Nanobody replacements against a VbhA domain antitoxin

The target is an antitoxin VbhA domain-containing protein from Acetobacteraceae, and the sequence used here may be one domain of it. The site is mostly helical, mixing nonpolar and polar side chains, with a few loop residues alongside.

Target sequence: MEECGNNDQSRPSITAEERRQRQEAVDYARGSCRLEGVILDAEIERINTRFIQGELTMNEHFEELQRHLDR

Starting nanobody (VHH): QVQLVESGGGLVQAGGSLRLSCAASGFTINDYDAAWYRQAPGKQRELVAAILVNGMPSYADFVKGRFTISRGNAKNTVYLQMNSLSVEDTAVYYCATLASLASSRPRFYWGQGTQVTVSS

In silico complex, binder last:
Amino acid sequence: MEECGNNDQSRPSITAEERRQRQEAVDYARGSCRLEGVILDAEIERINTRFIQGELTMNEHFEELQRHLDR
Amino acid sequence: QVQLVESGGGLVQAGGSLRLSCAASGFTINDYDAAWYRQAPGKQRELVAAILVNGMPSYADFVKGRFTISRGNAKNTVYLQMNSLSVEDTAVYYCATLASLASSRPRFYWGQGTQVTVSS
Repeated sequence: MEECGNNDQSRPSITAEERRQRQEAVDYARGSCRLEGVILDAEIERINTRFIQGELTMNEHFEELQRHLDR
Repeated sequence: QVQLVESGGGLVQAGGSLRLSCAASGFTINDYDAAWYRQAPGKQRELVAAILVNGMPSYADFVKGRFTISRGNAKNTVYLQMNSLSVEDTAVYYCATLASLASSRPRFYWGQGTQVTVSS
């Protein structure tokens, strides 16, 4: 079901439960990095926020991270 | 050393099934997001399936419904069950994980790949 008629985003929203699951996974990864002394950079945090909010699919999230991290 | 090793590839007839395995060593793969990618000759590597640390899976549109990504209980392994294979699924399949245990920043760790060949 489409949410908005004139929004420039036509991608369906993810459910609240999926948003919570995405947040949980991102929080786990951030915590694991901190225990190793690694702080996520601002670009990773932006990509993660877009994923949590439903702006990226899981596939797009992996691709964005891969492009950023493998250079 | 951190390592991913894929296995389970091979030759299979169209309509058949294969189960790919990705065995991790040097770290606990179940603590990290993992994925399967594939690359056919002359094509770009493409995401096939991913699984988050909490077990949530996702699939590329072309494979959803035929393949299942999962984690091994008590094994340091990620699986890809592939059913209803067609010749278009012929590729080298790569396991990947996103982790930071062995580096100063998060990075993708890749296996060497396992060949899947589907004959008609």

Numbering runs sequentially along each chain and follows no antibody scheme. All structures and effects described here are model predictions, untested by experiment.

In the starting design, CDR2 residue L52 sits against target A25, F51, M58 and F62, while CDR3 residue F108 rests on target F62, L65, Q66 and L69. Binder D33, A35 and A50 also gather around target F62, and binder P106 meets target V38, I44 and L69. Each round modifies the current lead, which at first is this design.

Round 1 pairs S100→T with R107→Y, both in CDR3, and is expected to hurt. Serine only grazes target C33, whereas threonine lies against C33 and V38 and hydrogen bonds to E36. Tyrosine gives up the arginine's faint contact with target L69. Elsewhere, binder L52 loses target F62 and binder P106 loses target V38. These losses may outweigh the local gains, but neither replacement can be blamed alone.

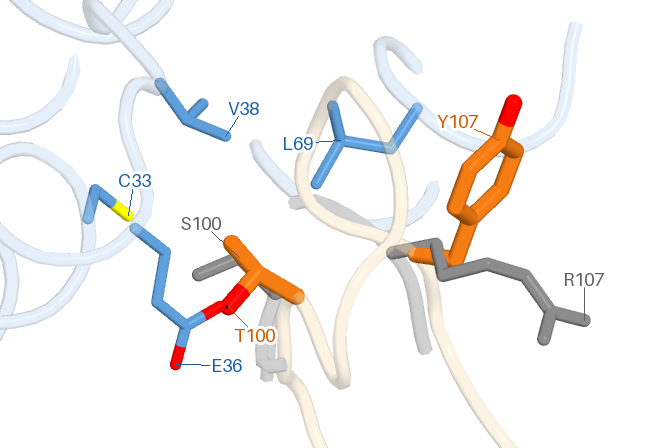
S100→T and R107→Y near target C33, E36, V38 and L69, with old side chains in gray, new ones in orange and target residues in blue. Each close-up shows one of several predicted models, with close polar atoms joined by dashes; the text goes by what most predictions agree on, which may be fewer bonds.

Round 2 combines S58→Q in CDR2 with F108→R in CDR3 and is predicted to weaken binding greatly. In the current lead, S58 touches target M58 and F108 covers the patch around target F62 and L65. The variant cannot be placed reliably, so its contacts are unknown. Putting a charge on a largely nonpolar surface is a plausible cost, though the longer glutamine may contribute.

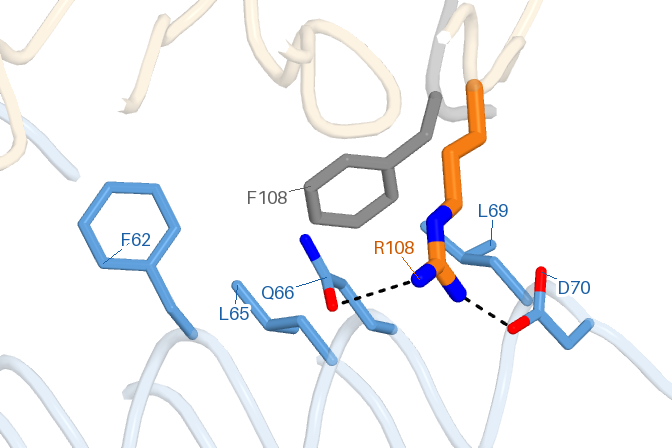
F108→R beside target F62, L65, Q66 and L69.

In round 3, S104→F in CDR3 underperforms in silico. Both side chains merely brush target V38, so the large ring finds no substantial new surface to cover. Binder L52 meanwhile loses its contact with target F62, which suggests a small shift in how the nanobody sits.

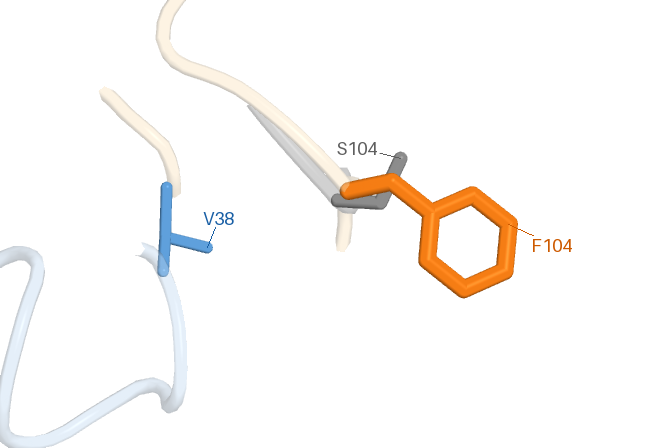
S104→F with target V38.

Round 4 tries D31→I in CDR1, and predicted binding is essentially unchanged. The aspartate has no lasting contact with the target, while isoleucine leans on the ring of target Y28. That pairing is chemically reasonable but brings no clear benefit, and the current lead keeps D31.

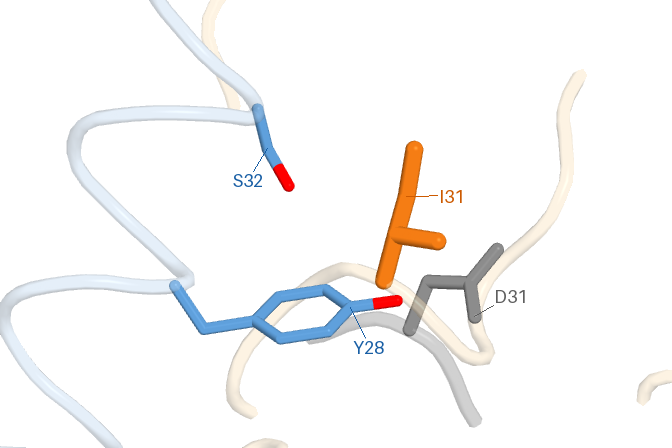
D31→I near target Y28 and S32.

L52→A in CDR2, the replacement in round 5, is computed to be highly unfavorable. Leucine fills the hydrophobic space among target A25, F51, M58 and F62, and with alanine no dependable binding arrangement emerges. A methyl group is probably too short to bridge these residues, leaving a gap in the middle of the interface.

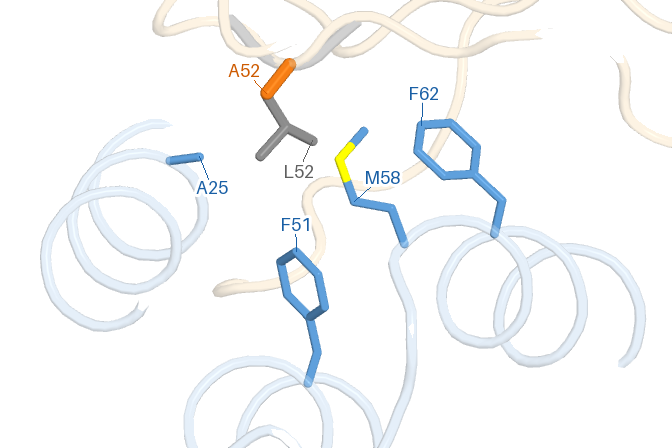
L52→A laid onto the earlier design's pose, among target A25, F51, M58 and F62.

Round 6 makes D33→N in CDR1, which is predicted to diminish binding. Aspartate rests against target F62, but the similarly sized, neutral asparagine hardly reaches it. Binder L52 also loses target F62, while binder L98 picks up target L65. Looser packing around the target's phenylalanine may be the cost, although the contacts do not show why removing the charge would cause it.

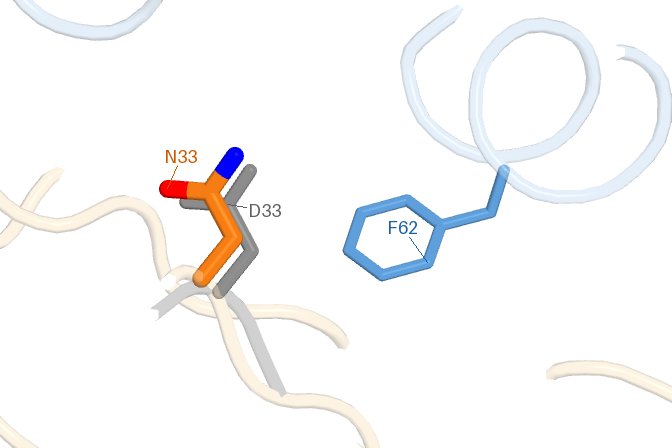
D33→N next to target F62.

Round 7 introduces L52→F in CDR2 and is expected to hurt. The leucine's contacts with target A25, F51, M58 and F62 have no trustworthy counterpart, because the variant's placement is uncertain. Phenylalanine is hydrophobic too, but larger and more rigid. Taken with the alanine result, this suggests that the pocket selects for size and shape as well as nonpolar character.

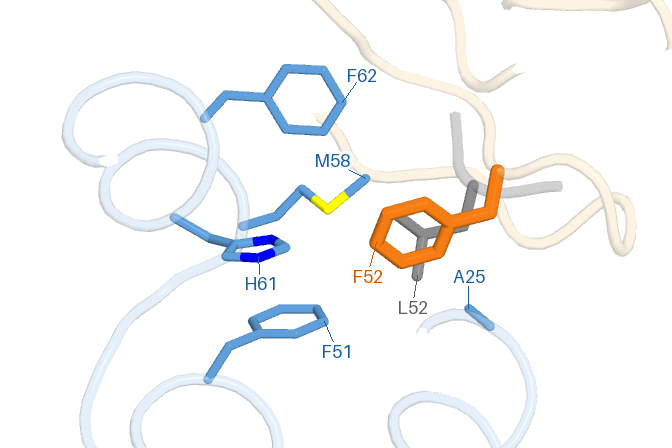
L52→F among target A25, F51, M58, H61 and F62.

In round 8, R107→W in CDR3 is predicted to weaken binding sharply. Arginine makes only a glancing contact with target L69, and the tryptophan variant yields no reliable complex. So marginal a contact does not explain so large an effect. A bulky aromatic here might disturb the loop between binder P106 and F108, which would also fit the tyrosine in round 1.

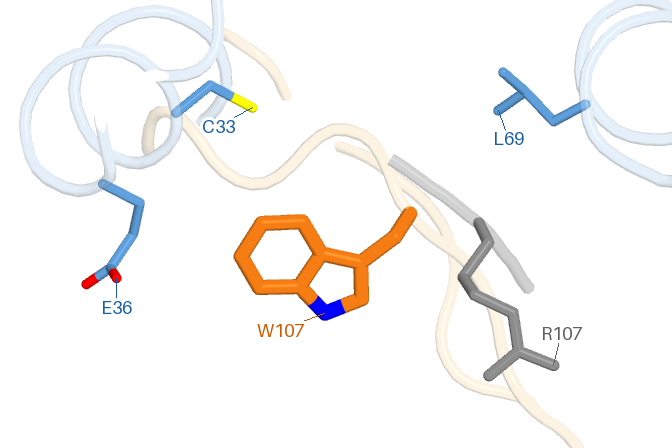
R107→W laid onto the earlier design's pose, with target C33, E36 and L69.

Round 9 makes P57→T in CDR2, which is predicted to strengthen binding. Proline and threonine both just skim target M58, and the gain appears in another loop, where binder S100 now lies against target E36. Removing proline frees the backbone and may let the nanobody settle differently, but the local contacts offer no explanation. The T57 variant becomes the current lead.

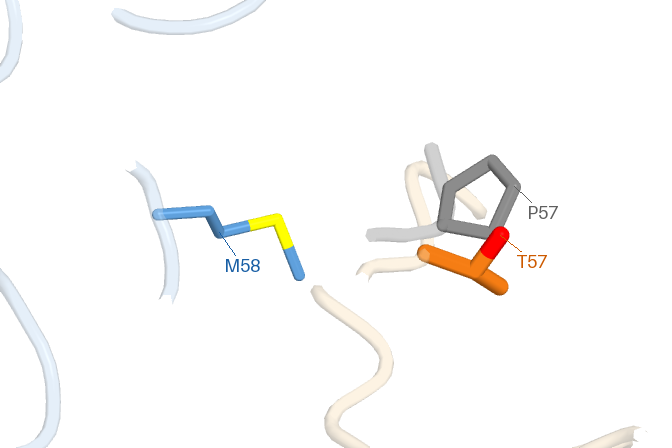
P57→T beside target M58.

Round 10 tries V53→I in CDR2 and is computed to be about neutral. Valine touches target A25 and Y28, while the longer isoleucine touches Y28 and A29. Neighboring binder N54 gains a hydrogen bond to target E24 and contact with A25 and Y28, but binder D31 loses the hydrogen bond to target Y28 that it has in the current lead. The changes seem to cancel, and V53 stays.

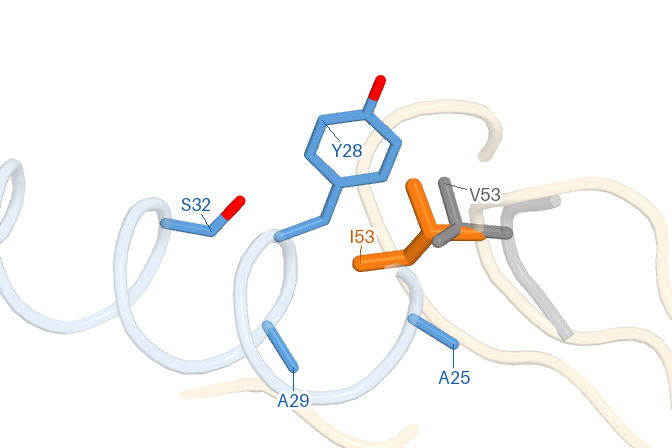
V53→I with target A25, Y28, A29 and S32.

Round 11 joins S104→T with F108→I in CDR3, and the pair underperforms badly in silico. Position 104 remains at the fringe of target V38. Phenylalanine spans target F62, L65, Q66 and L69, but isoleucine retains only Q66. Target E36 also loses its contact with binder S100 and its hydrogen bond to the backbone of binder L101, while binder N54 gains target A25. Loss of the broad ring is the likelier cause, though it is not tested alone.

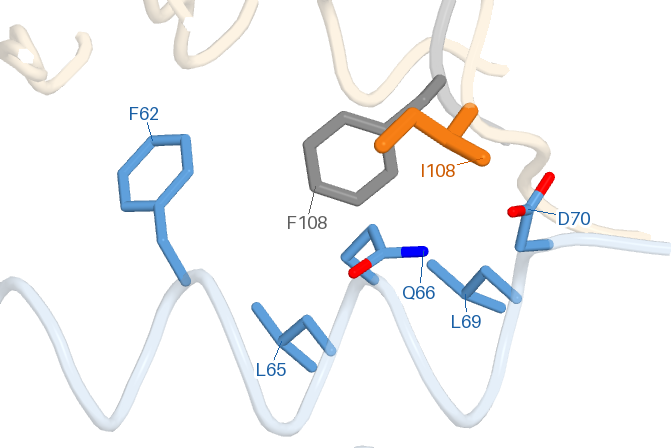
F108→I against target F62, L65, Q66 and L69.

In round 12, D33→W in CDR1 is computed to be unfavorable. Tryptophan keeps the aspartate's contact with target F62 and extends to A25, V26, A29 and H61. However, binder S100 and the L101 backbone both let go of target E36. The large ring may gain its own contacts at the expense of how CDR3 sits.

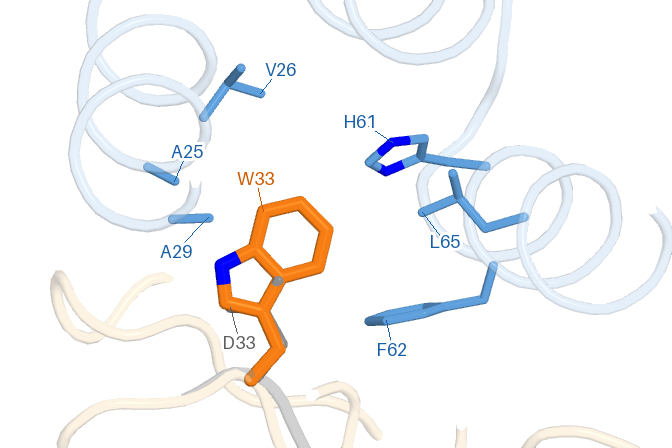
D33→W among target A25, V26, A29, H61 and F62.

Round 13 combines N54→T in CDR2 with S100→R in CDR3 and is expected to hurt severely. In the current lead, N54 hydrogen bonds to the backbone of target Q21, and S100 nestles against target E36 and V38. The variant's position on the target is unresolved. Threonine may be too short for that hydrogen bond, and arginine may be too large for its space despite the nearby glutamate. The two effects cannot be separated.

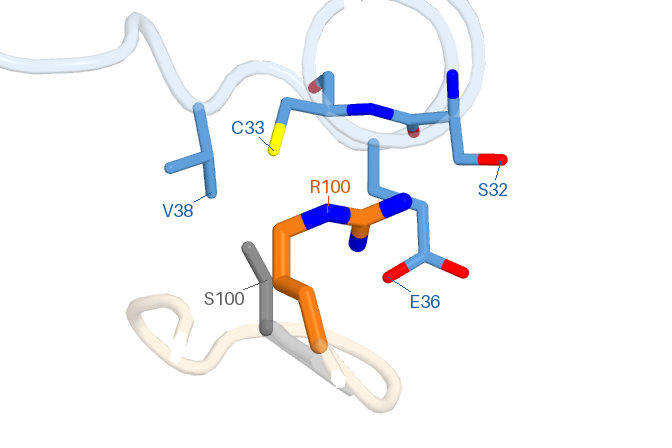
S100→R near target S32, C33, E36 and V38.

S100→D in CDR3, made alone in round 14, is predicted to diminish binding greatly. The side chain's contacts shift from target E36 and V38 to C33 and V38. Binder Y32 and the L101 backbone lose their hydrogen bonds to target E36, and binder P106 loses target V38, although binder L47 gains target E63. Repulsion between the new carboxylate and target E36 is a reasonable inference.

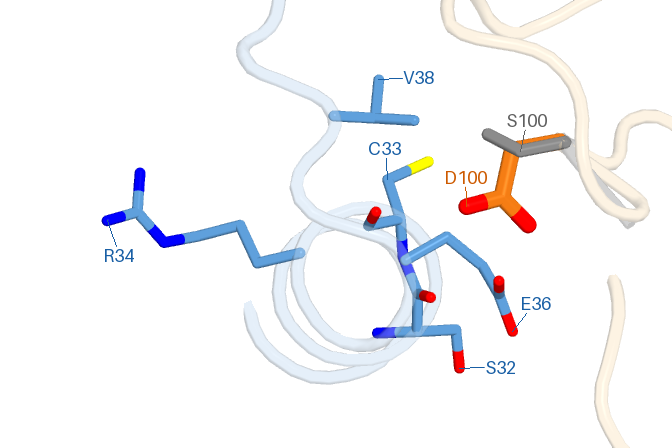
S100→D with target C33, R34, E36 and V38.

Round 15 makes D31→N in CDR1 and performs about level with the current lead in silico. Both side chains hydrogen bond to target Y28, so that bond apparently needs no negative charge. Binder S100 exchanges its packing against target E36 for a hydrogen bond to it. The replacement is not carried forward.

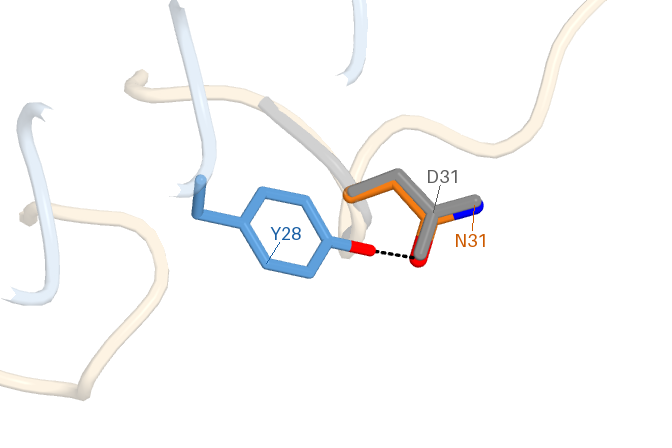
D31→N beside target Y28.

In round 16, F108→Y in CDR3 is predicted to weaken binding. Tyrosine preserves the contacts with target F62, L65, Q66 and L69 and adds a hydrogen bond to the F62 backbone. Binder P106 gains target L69, while binder S100 loses target E36. The contacts give no clear reason for the decline. One possibility is that taking the hydroxyl out of water costs more than its new bond returns.

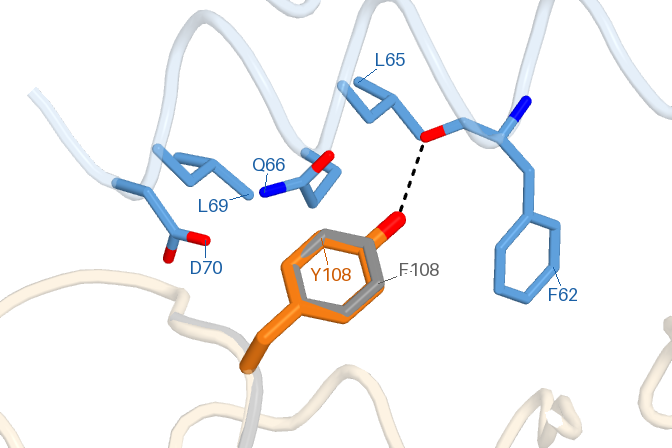
F108→Y alongside target F62, L65, Q66 and L69.

Round 17 pairs Y32→W in CDR1 with S100→A in CDR3 and is predicted to boost binding. Tyrosine's hydrogen bond to target E36 gives way to an indole lying across target S32, C33 and E36. Alanine touches target C33 and V38, where serine touches E36 and V38. The backbone of binder D31 gains a hydrogen bond to target S32, and binder N54 gains one to target E24 plus contact with A25. Binder A35 loses target F62, and the binder L101 backbone loses its bond to target E36. Close packing may suit this patch better than the earlier hydrogen bonds, but neither replacement can be credited alone. Both enter the current lead, joining T57.

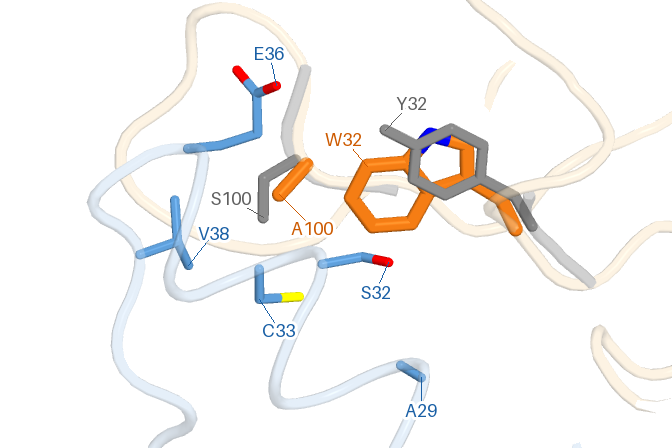
Y32→W and S100→A near target A29, S32, C33, E36 and V38.

Round 18 tries D31→M in CDR1, which is expected to help. The backbone hydrogen bond to target S32 persists, and methionine now also packs against that residue. Binder A50 gains target M58, and binder V53 moves from target A25 to A29. Hydrogen bonds from binder S58 to target N59 and from binder R105 to the target H68 backbone disappear. A flexible, uncharged chain may fit the helix surface well, though the isoleucine and asparagine variants lacked binder W32 and are not direct comparisons. M31 joins the current lead.

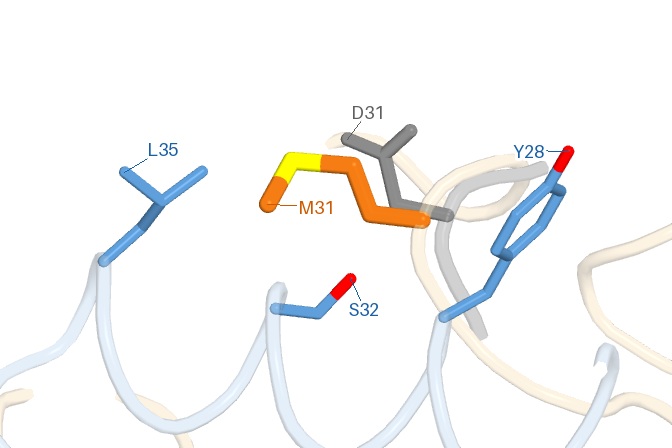
D31→M with target Y28, S32 and L35.

Round 19 combines M31→S in CDR1 with P106→G in CDR3 and is computed to be strongly unfavorable. Serine loses the hold on target S32 and only grazes Y28. Glycine gives up proline's contacts with target V38 and I44 and scarcely reaches L69. Binder W32, A50 and L52 lose target E36, M58 and F62, respectively. New hydrogen bonds from binder S58 and the Y59 backbone to target N59, and contact between binder L47 and target E63, do not compensate. Lost nonpolar surface and a more flexible CDR3 could both contribute, and neither replacement is kept.

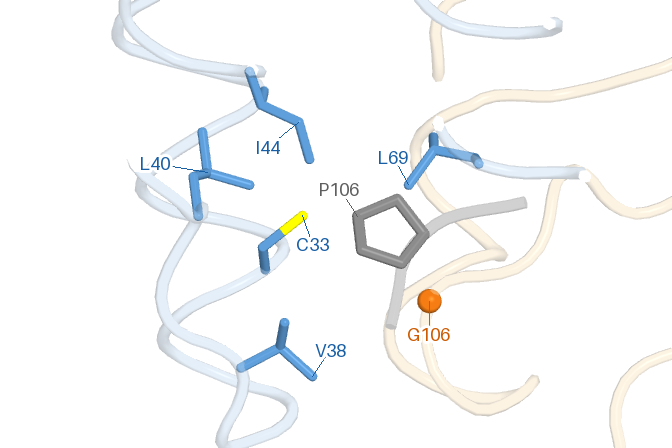
P106→G near target V38, L40, I44 and L69.

The best design overall is the one from round 18, carrying D31→M, Y32→W, P57→T and S100→A. It far outperforms the starting nanobody in silico, and its interface is predicted with confidence.

Final sequence: QVQLVESGGGLVQAGGSLRLSCAASGFTINMWDAAWYRQAPGKQRELVAAILVNGMTSYADFVKGRFTISRGNAKNTVYLQMNSLSVEDTAVYYCATLAALASSRPRFYWGQGTQVTVSS

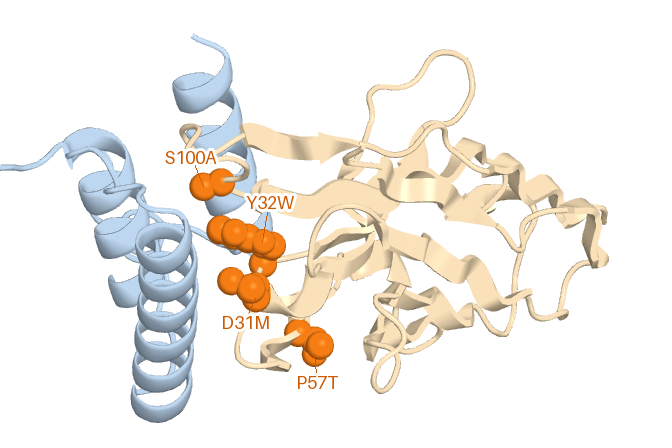
The whole final complex, with the target in pale blue, the binder in pale orange and the side chains that differ from the start as orange spheres.

The predictions favor a binder that fits closely around target F62 and its nonpolar neighbors. Binder position 52 does best with leucine, against target A25, F51, M58 and F62, and both a smaller and a larger side chain fall short. Position 108 favors phenylalanine over target F62, L65 and Q66, where even an added hydroxyl is expected to hurt. Position 33 favors aspartate over asparagine or tryptophan. Beside this core, binder V53 and M56 cover the helix running from target E18 to A29, and binder N54 supplies hydrogen bonds to target E24 and the Q21 backbone.

Around target S32, C33, E36 and V38, the predictions favor methionine at binder position 31 and a broad tryptophan at 32 together with a small, uncharged alanine at 100. They also favor threonine over proline at 57, apparently indirectly. Keeping binder P106 against target V38 and I44 looks prudent, although it is changed only as part of a pair.

The predictions argue against an acidic residue at binder position 100, near target E36, and against bulky aromatics at 104 or 107. Arginine at 100 or 108 and isoleucine at 108 are also suspect, on evidence from paired replacements only. Extra contacts at one position are not enough to improve predicted binding, especially when they come with a looser fit around target F62 or E36.